Designing a minibinder for RNA-free ribonuclease P

The target, RNA-free ribonuclease P from Methanothrix thermoacetophila: MLRQRFVFDTTALTDSQAWESEGCTTLCEGMSAILHRVAQARLHLGISCYVPYPSVYNEIRDFVRNNNCDIAILGKIDTWLVKKTPDRYRVKIPSKIFYEYVDYMRSRINKGMNVSEEAIWEAVSRCLSISATGEGREQMREEIEREVVGSIIRKFREKYRAALRYGILDSAPDIDVLLLAKDLDAAVVSQDLGIQRWAEQLGLRFMEARAFPQMVREYMSFVPLHTEELEDRMV

The starting binder, 63 residues long: MRRRVRVLILPGFNRPLAIVGIDHGDGEVELFLSDDPEVIREIVRRERESPDEVIRYVERLRD

Predicted starting complex, target first:
Amino acid sequence: MLRQRFVFDTTALTDSQAWESEGCTTLCEGMSAILHRVAQARLHLGISCYVPYPSVYNEIRDFVRNNNCDIAILGKIDTWLVKKTPDRYRVKIPSKIFYEYVDYMRSRINKGMNVSEEAIWEAVSRCLSISATGEGREQMREEIEREVVGSIIRKFREKYRAALRYGILDSAPDIDVLLLAKDLDAAVVSQDLGIQRWAEQLGLRFMEARAFPQMVREYMSFVPLHTEELEDRMV
Amino acid sequence: MRRRVRVLILPGFNRPLAIVGIDHGDGEVELFLSDDPEVIREIVRRERESPDEVIRYVERLRD
Repeated sequence: MLRQRFVFDTTALTDSQAWESEGCTTLCEGMSAILHRVAQARLHLGISCYVPYPSVYNEIRDFVRNNNCDIAILGKIDTWLVKKTPDRYRVKIPSKIFYEYVDYMRSRINKGMNVSEEAIWEAVSRCLSISATGEGREQMREEIEREVVGSIIRKFREKYRAALRYGILDSAPDIDVLLLAKDLDAAVVSQDLGIQRWAEQLGLRFMEARAFPQMVREYMSFVPLHTEELEDRMV
Repeated sequence: MRRRVRVLILPGFNRPLAIVGIDHGDGEVELFLSDDPEVIREIVRRERESPDEVIRYVERLRD
């Protein structure tokens, strides 16, 4: 079997979809279950799993602490996941891919600006309508303006976040996952759509995080320590 | 002979990330990435002066 390398992002351990097939009900149990599969992969399958250091490692560590998980989980992370720092300073990619990324990011920023402009026009239009009618008493007008403006701000925040976050690599940890996978010629393991999009653009292999423990379970069924498969053949 | 430079500043959850792409004209772009606030400020300052200032700064940091 060819040796395989995988690079995990934070969602590979922390997203409930990553461990949904492992019979866990809590985040801490889910992380521990995935780390057990990582250990099996390393010990029996010749599979190495990496995390970008310090960026993704720090996110996972903070997540463990913020969720009051057993500190032993950090020990498992340190034992079974290989921490490695990607090269941020000398990365070469095809010019076409770089300029497509720049154009895509500019498009998402422009969509965010359009959402902002729509919110401003709506606010002005509603305020002018209220003033033009003269129907509201001063207190009632102030109450309506507060509720109308509050509604517009809530809608703006939702649309703005959606416009800027859809399929965008927007943080150093996300980009470090791609850089490390390129350095190692590794597959990326994640539930993040932005990471998936740009892994594919860069010609990197990608695996949904939910598929990783399933893959390990499948391969473990062929290891000699699992006799059930052999018994079926003999029947 | 002139190298083209693109600087992209991405908002992040905790810190902005600067991506400097240096296009040597050979079909590849060489990237330099940093989330260090001081590095980002220098990149932005030097970008206003010239692309060559950004390249010189980035090359010093690689050494």

The binder's third strand pairs, backbone to backbone, with a target strand at Val91 and Ile93. Beside this seam, binder side chains cover a target helix bearing Phe98, Tyr99, Tyr101, Met105 and Arg106. All structures and changes in binding described here are computed from predicted interfaces, not measured. Each candidate is made from the best design so far, called the template.

What happens with F32W and L61M? Binder Phe32, on the third strand, rests against target Tyr89, while Leu61, in the binder's second helix, has no stable target contact.

Prediction: The candidate ranks worse and is dropped. Trp32 still meets Tyr89 and Met61 finds no partner, but contacts shift elsewhere. The larger ring may nudge the binder, though neither mutation is tested alone.

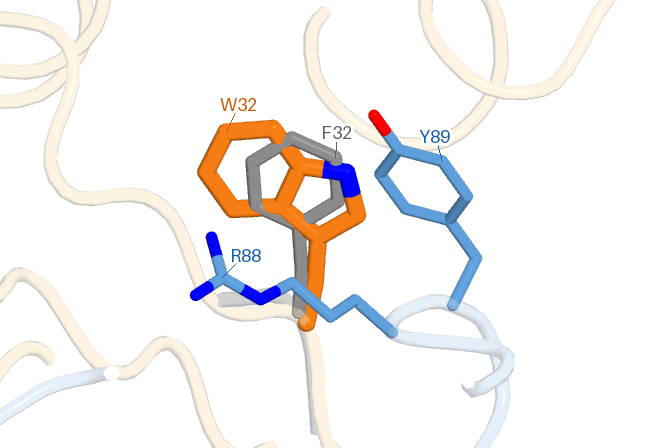
F32W with target Arg88 and Tyr89, showing the old side chain in gray, the new one in orange and target residues in blue. These views use one predicted model apiece and draw its polar contacts as dashes; some don't hold up in repeat predictions, and the text doesn't count them.

What do R6E and E30D do? Arg6, on the binder's first strand, touches target Phe98 and sits near the likewise positive Arg106. Binder Glu30, on the third strand, only grazes the target.

Prediction: Predicted affinity increases, and both mutations enter the template. Glu6 keeps the Phe98 contact and forms a salt bridge with Arg106, while Asp30 makes little contact. Turning repulsion into attraction is the likely explanation, although its effect is not isolated.

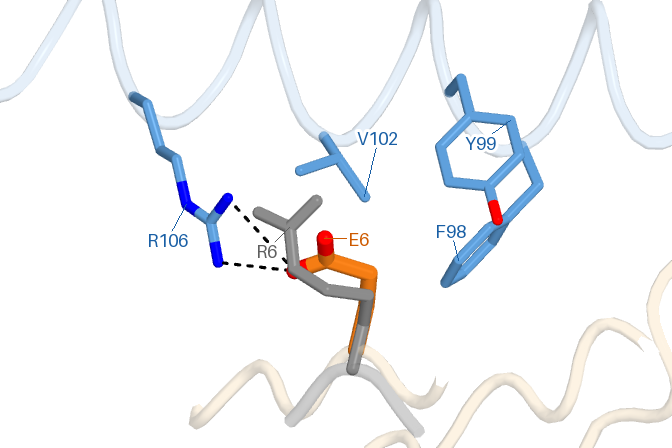
R6E with target Phe98, Tyr99, Val102 and Arg106.

How does R62W fare? Binder Arg62, in the second helix, hydrogen-bonds to the backbone of target Tyr89 and lies against target Arg90, despite their like charges.

Prediction: The modelled interaction gets weaker, so Arg62 stays. Tryptophan touches both target residues, but the backbone hydrogen bond to Arg90 disappears, as does the one between binder Leu33 and target Arg88. These losses may outweigh any relief from repulsion.

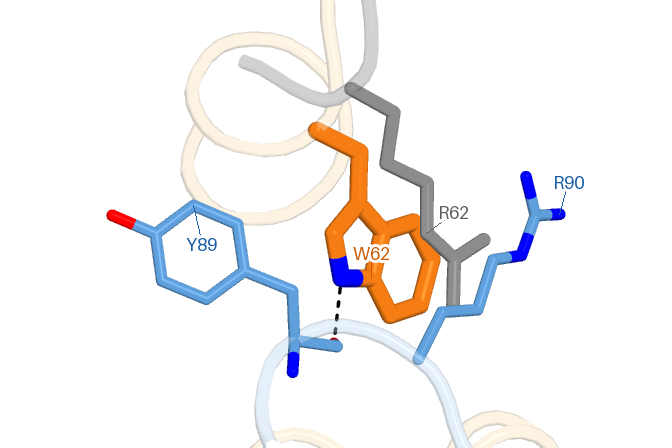
R62W with target Tyr89 and Arg90.

What follows from V29I? Binder Val29, on the third strand, pairs with the backbone of target Ile93 and touches Ser95 and Phe98.

Prediction: This candidate ranks slightly better and becomes the template. Ile29 keeps those contacts and also reaches target Tyr99, suggesting a small gain in nonpolar packing.

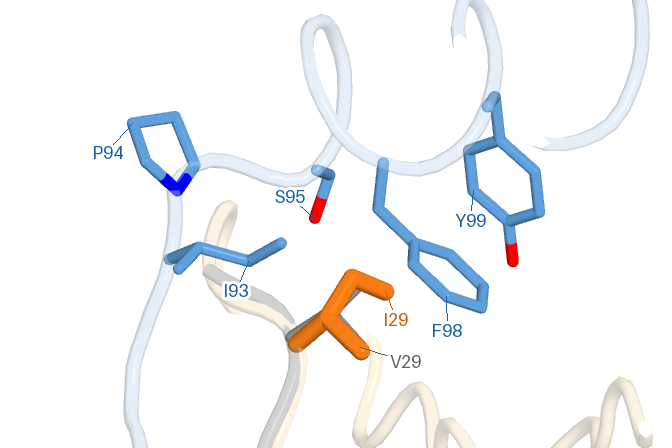
V29I with target Ile93, Ser95, Phe98 and Tyr99.

What does R62W do on this template? Binder Arg62 still hydrogen-bonds to target Tyr89 and Arg90.

Prediction: Predicted affinity decreases sharply, and the template is unchanged. Trp62 lies against both residues, but the same backbone bonds to target Arg90 and Arg88 are lost, and binder Phe32 leaves Tyr89. The bulky ring probably unsettles this end of the seam.

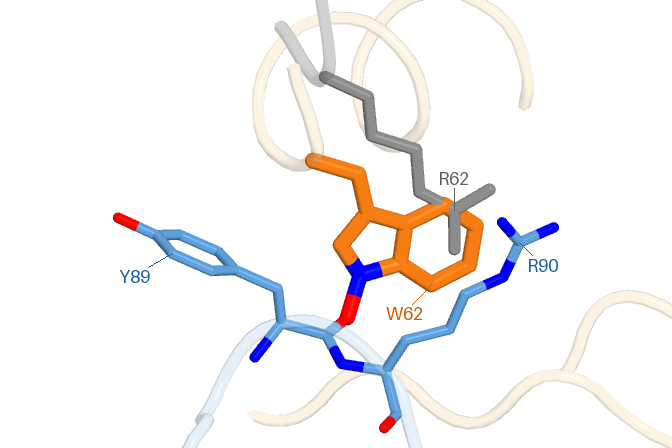
R62W beside target Tyr89 and Arg90.

How do F13R, I29V and R56A act together? Binder Phe13, in a loop, currently touches target Glu59. Binder Ile29 contacts target Ser95, Phe98 and Tyr99, and Arg56, in the binder's second helix, has no lasting target contact.

Prediction: The modelled interaction gets stronger, and all three are carried forward. Arg13 forms salt bridges with target Glu59 and Asp174 and a hydrogen bond with Ser171, while the restored Val29 gives up Tyr99. A positive side chain plausibly suits this acidic patch better than a phenyl ring, though the gain belongs to the trio.

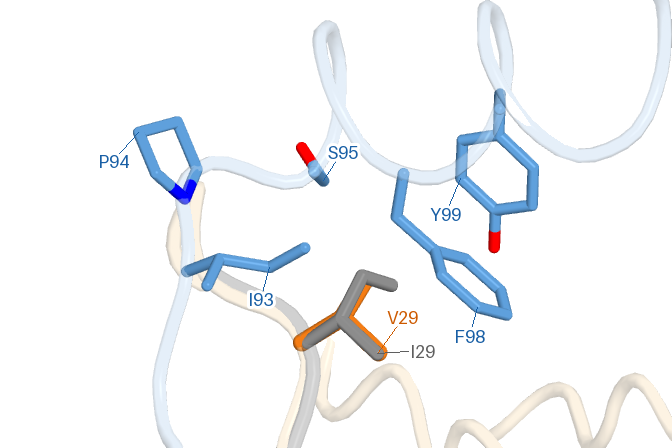
I29V with target Ile93, Ser95, Phe98 and Tyr99.

What is the effect of L31A? Binder Leu31, in the middle of the third strand, pairs with the backbone of target Val91 and presses against Val91, Ile93 and Phe98.

Prediction: The mutation is computed to be favorable and joins the template. Ala31 keeps only the Val91 contacts, backbone bond included. However, binder Ile19 now reaches target Phe98, binder Val29 reaches Tyr99, and binder Asp30 forms a salt bridge with Lys92. A smaller side chain may let its neighbors settle closer.

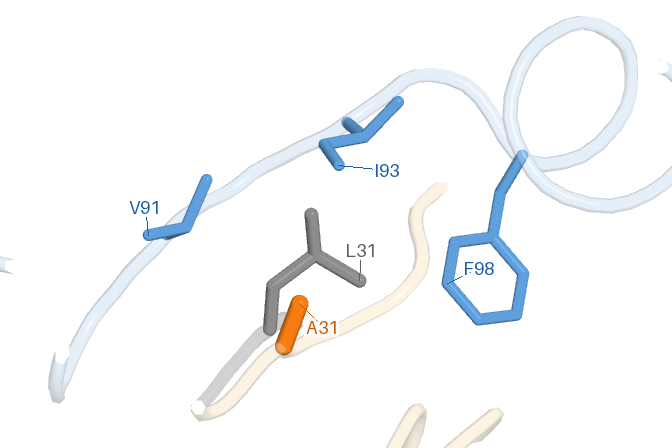
L31A with target Val91, Ile93 and Phe98.

What about R4K with L33I? Binder Arg4, on the first strand, has no regular target partner. Binder Leu33, on the third, bonds to the backbone of target Arg88 and touches Val91 and Ile175.

Prediction: The candidate ranks about the same and is not adopted. Ile33 keeps the backbone bond but loses both nonpolar contacts. Gains elsewhere, such as binder Leu61 meeting target Tyr89, may compensate. Lys4 remains unengaged.

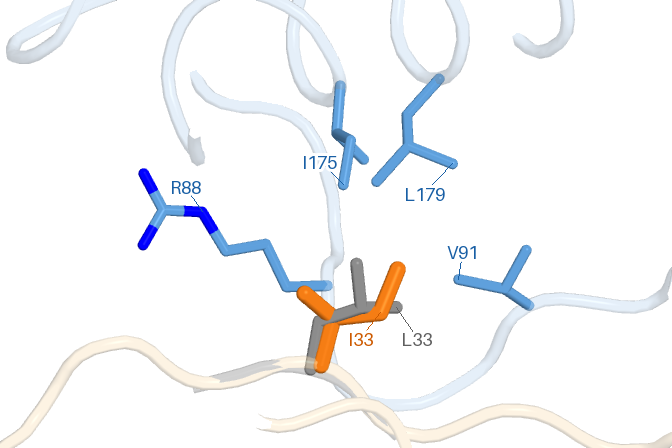
L33I with target Arg88, Val91, Ile175 and Leu179.

What does L33I do alone? The binder's Leu33 again starts against target Val91 and Ile175.

Prediction: Predicted affinity is essentially unchanged, and leucine stays. Once more Ile33 retains only its backbone bond to target Arg88. The matching outcomes suggest that R4K also matters little.

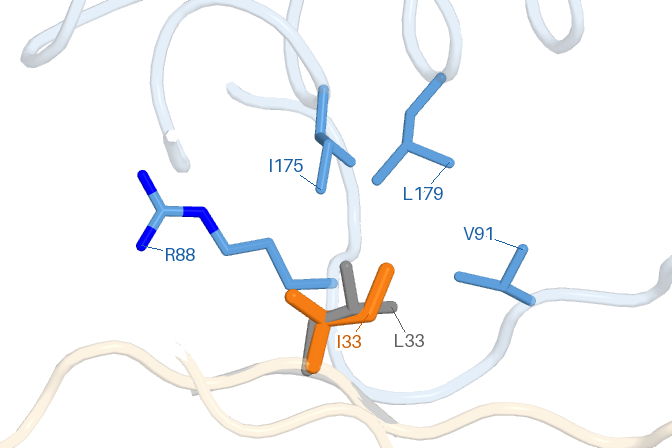
L33I beside target Arg88, Val91, Ile175 and Leu179.

How does G27I compare with the template? Binder Gly27, in the loop before the third strand, hydrogen-bonds through its backbone to target Ser95.

Prediction: The mutation is computed to be roughly neutral and is left out. Ile27 makes the same bonds, so this position seems to contribute mainly its backbone.

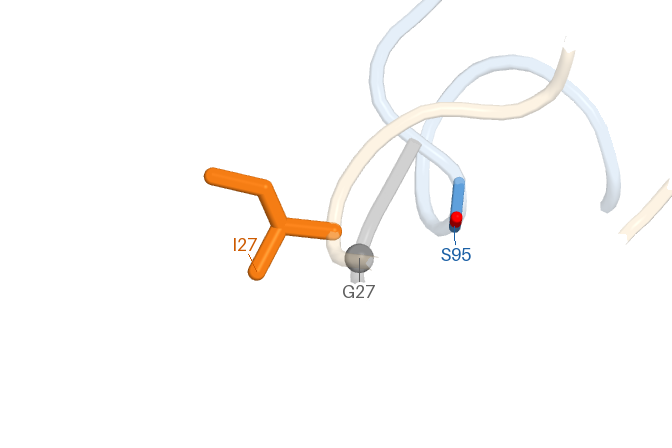
G27I with target Ser95.

What comes of G12N, E28Q and F32I? Binder loop residue Gly12 brushes target Asp170 and Ser171. On the binder's third strand, Glu28 makes a backbone hydrogen bond to target Ser95, and Phe32 touches target Tyr89.

Prediction: The modelled interaction holds about level, and the template stands. Each new residue keeps its predecessor's contacts. Binder Arg13 loses both salt bridges, and the contacts do not clearly explain why that costs so little.

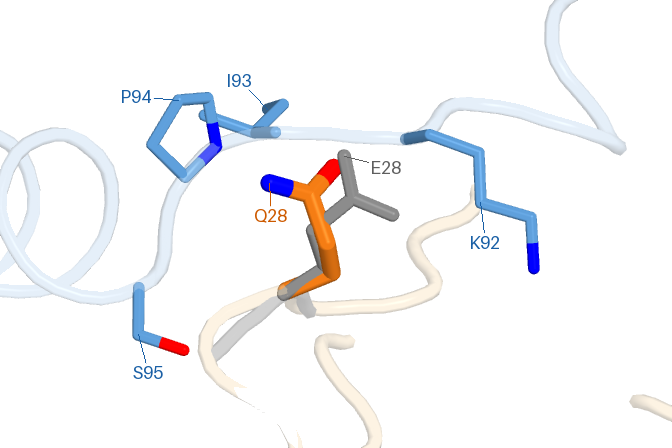
E28Q with target Lys92, Ile93, Pro94 and Ser95.

Where do E28I, L33I and L61V lead? Binder Glu28 bonds to target Ser95, binder Leu33 touches Val91 and Ile175, and binder Leu61 only skims Tyr89.

Prediction: The ranking hardly moves, and none is kept. Ile28 adds packing against target Lys92, Val61 settles on Tyr89, and Ile33 trades its nonpolar partners for target Arg88. Losses elsewhere, including binder Val29's contact with target Tyr99, may cancel the gains.

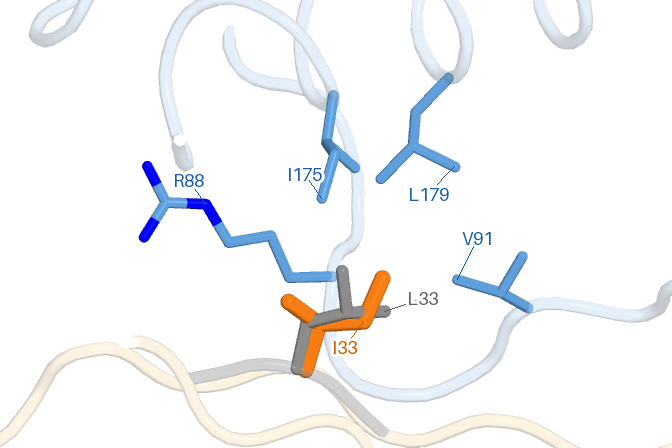
L33I with target residues Arg88, Val91, Ile175 and Leu179.

What results from L10F and V29D? Binder Leu10, on the first strand, touches target Met105 and Asp170, while binder Val29 sits against Ser95, Phe98 and Tyr99.

Prediction: The candidate ranks far worse and is discarded. The binder cannot be placed reliably, so its new contacts are unknown. Burying a charge against aromatic rings is a plausible cause, but the larger Phe10 could also contribute.

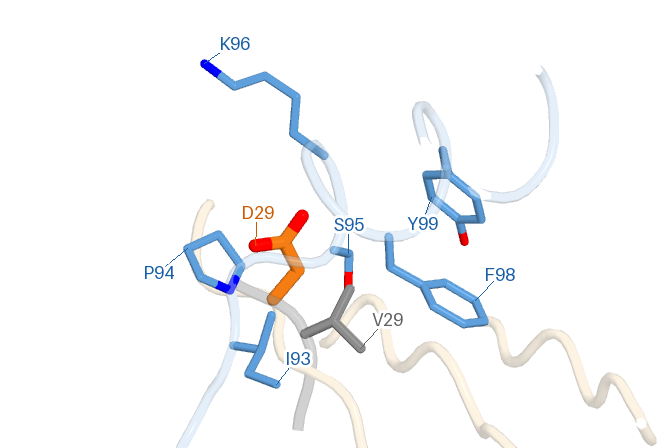
V29D with target Ile93, Ser95, Phe98 and Tyr99.

How does the design respond to L8D, D23Y and L33D? Binder Leu8, on the first strand, touches target Tyr101, Val102 and Arg106. Binder Asp23, on the second, hydrogen-bonds to target Tyr99, and binder Leu33 meets Val91 and Ile175.

Prediction: The set is computed to be strongly unfavorable, leaving the template in place. No trustworthy arrangement of the complex emerges. Replacing two packed leucines with charges probably costs hydrophobic contact, though the share due to Tyr23 is unknown.

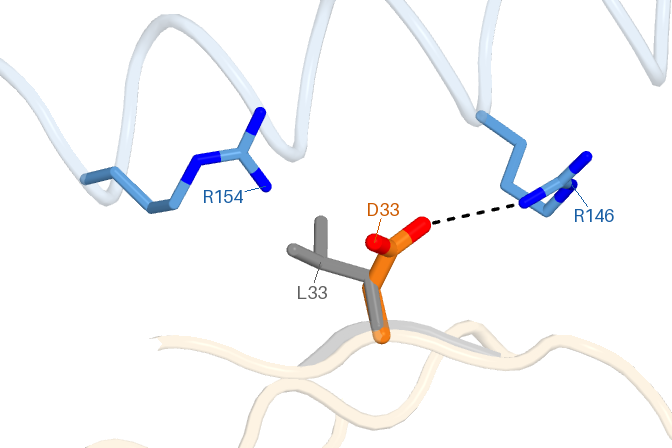
L33D, with the old binder overlaid on the new pose and target Arg146 and Arg154 drawn.

What changes with L8A and R13F? Binder Leu8 lies against target Tyr101, Val102 and Arg106, and binder Arg13 bridges target Glu59 and Asp174.

Prediction: Predicted affinity decreases, and neither mutation is retained. Ala8 scarcely reaches Val102 and Arg106, and Phe13 has no steady partner. Lost packing, lost charge pairing or both could be responsible.

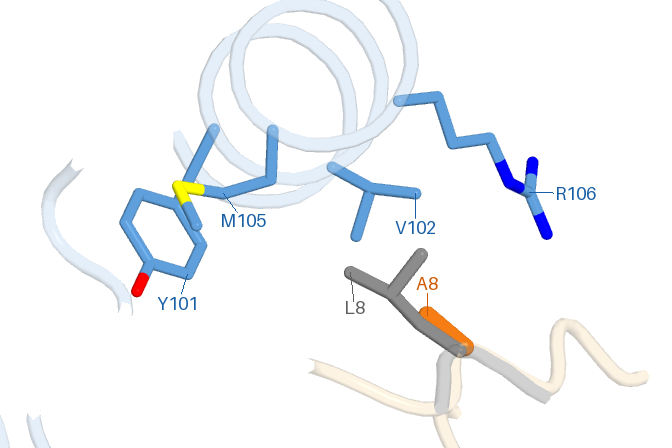
L8A with target Tyr101, Val102, Met105 and Arg106.

The best design carries R6E, F13R, E30D, L31A and R56A. It ranks far better than the start, and its interface is predicted with confidence.

Its sequence: MRRRVEVLILPGRNRPLAIVGIDHGDGEVDAFLSDDPEVIREIVRRERESPDEVIAYVERLRD

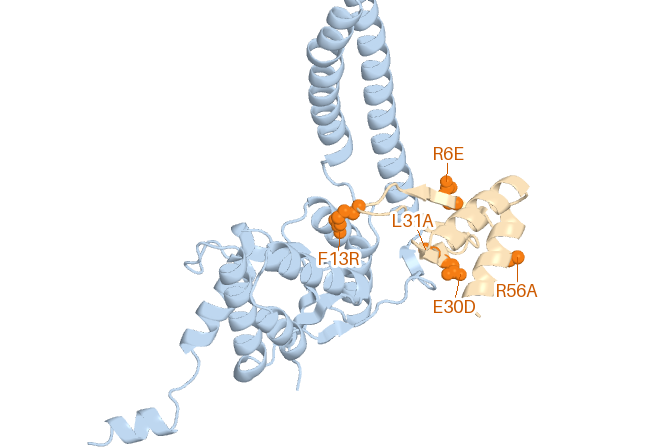
The final complex, with the target in pale blue, the binder in pale orange and side chains that differ from the start as orange spheres.

Against this target, the predictions favor a binder whose backbone at positions 27, 29, 31 and 33 pairs with target Ser95, Ile93, Val91 and Arg88, respectively. Along that seam they favor valine or isoleucine at 29, alanine over leucine at 31, and leucine or isoleucine at 33. Nonpolar binder residues Leu8, Leu10 and Ile19 cover the neighboring target helix.

Around this core, the better-ranked designs match charges: binder Glu6 faces target Arg106, binder Asp30 faces Lys92, and binder Arg13 faces Glu59 and Asp174. None of these is tested alone, and one candidate loses the Arg13 bridges at little predicted cost.

The predictions argue against tryptophan at binder position 62. Less directly, since the evidence comes from combined mutations, they also disfavor tryptophan at 32, aspartate at the nonpolar positions 8, 29 and 33, and alanine at 8 together with phenylalanine at 13.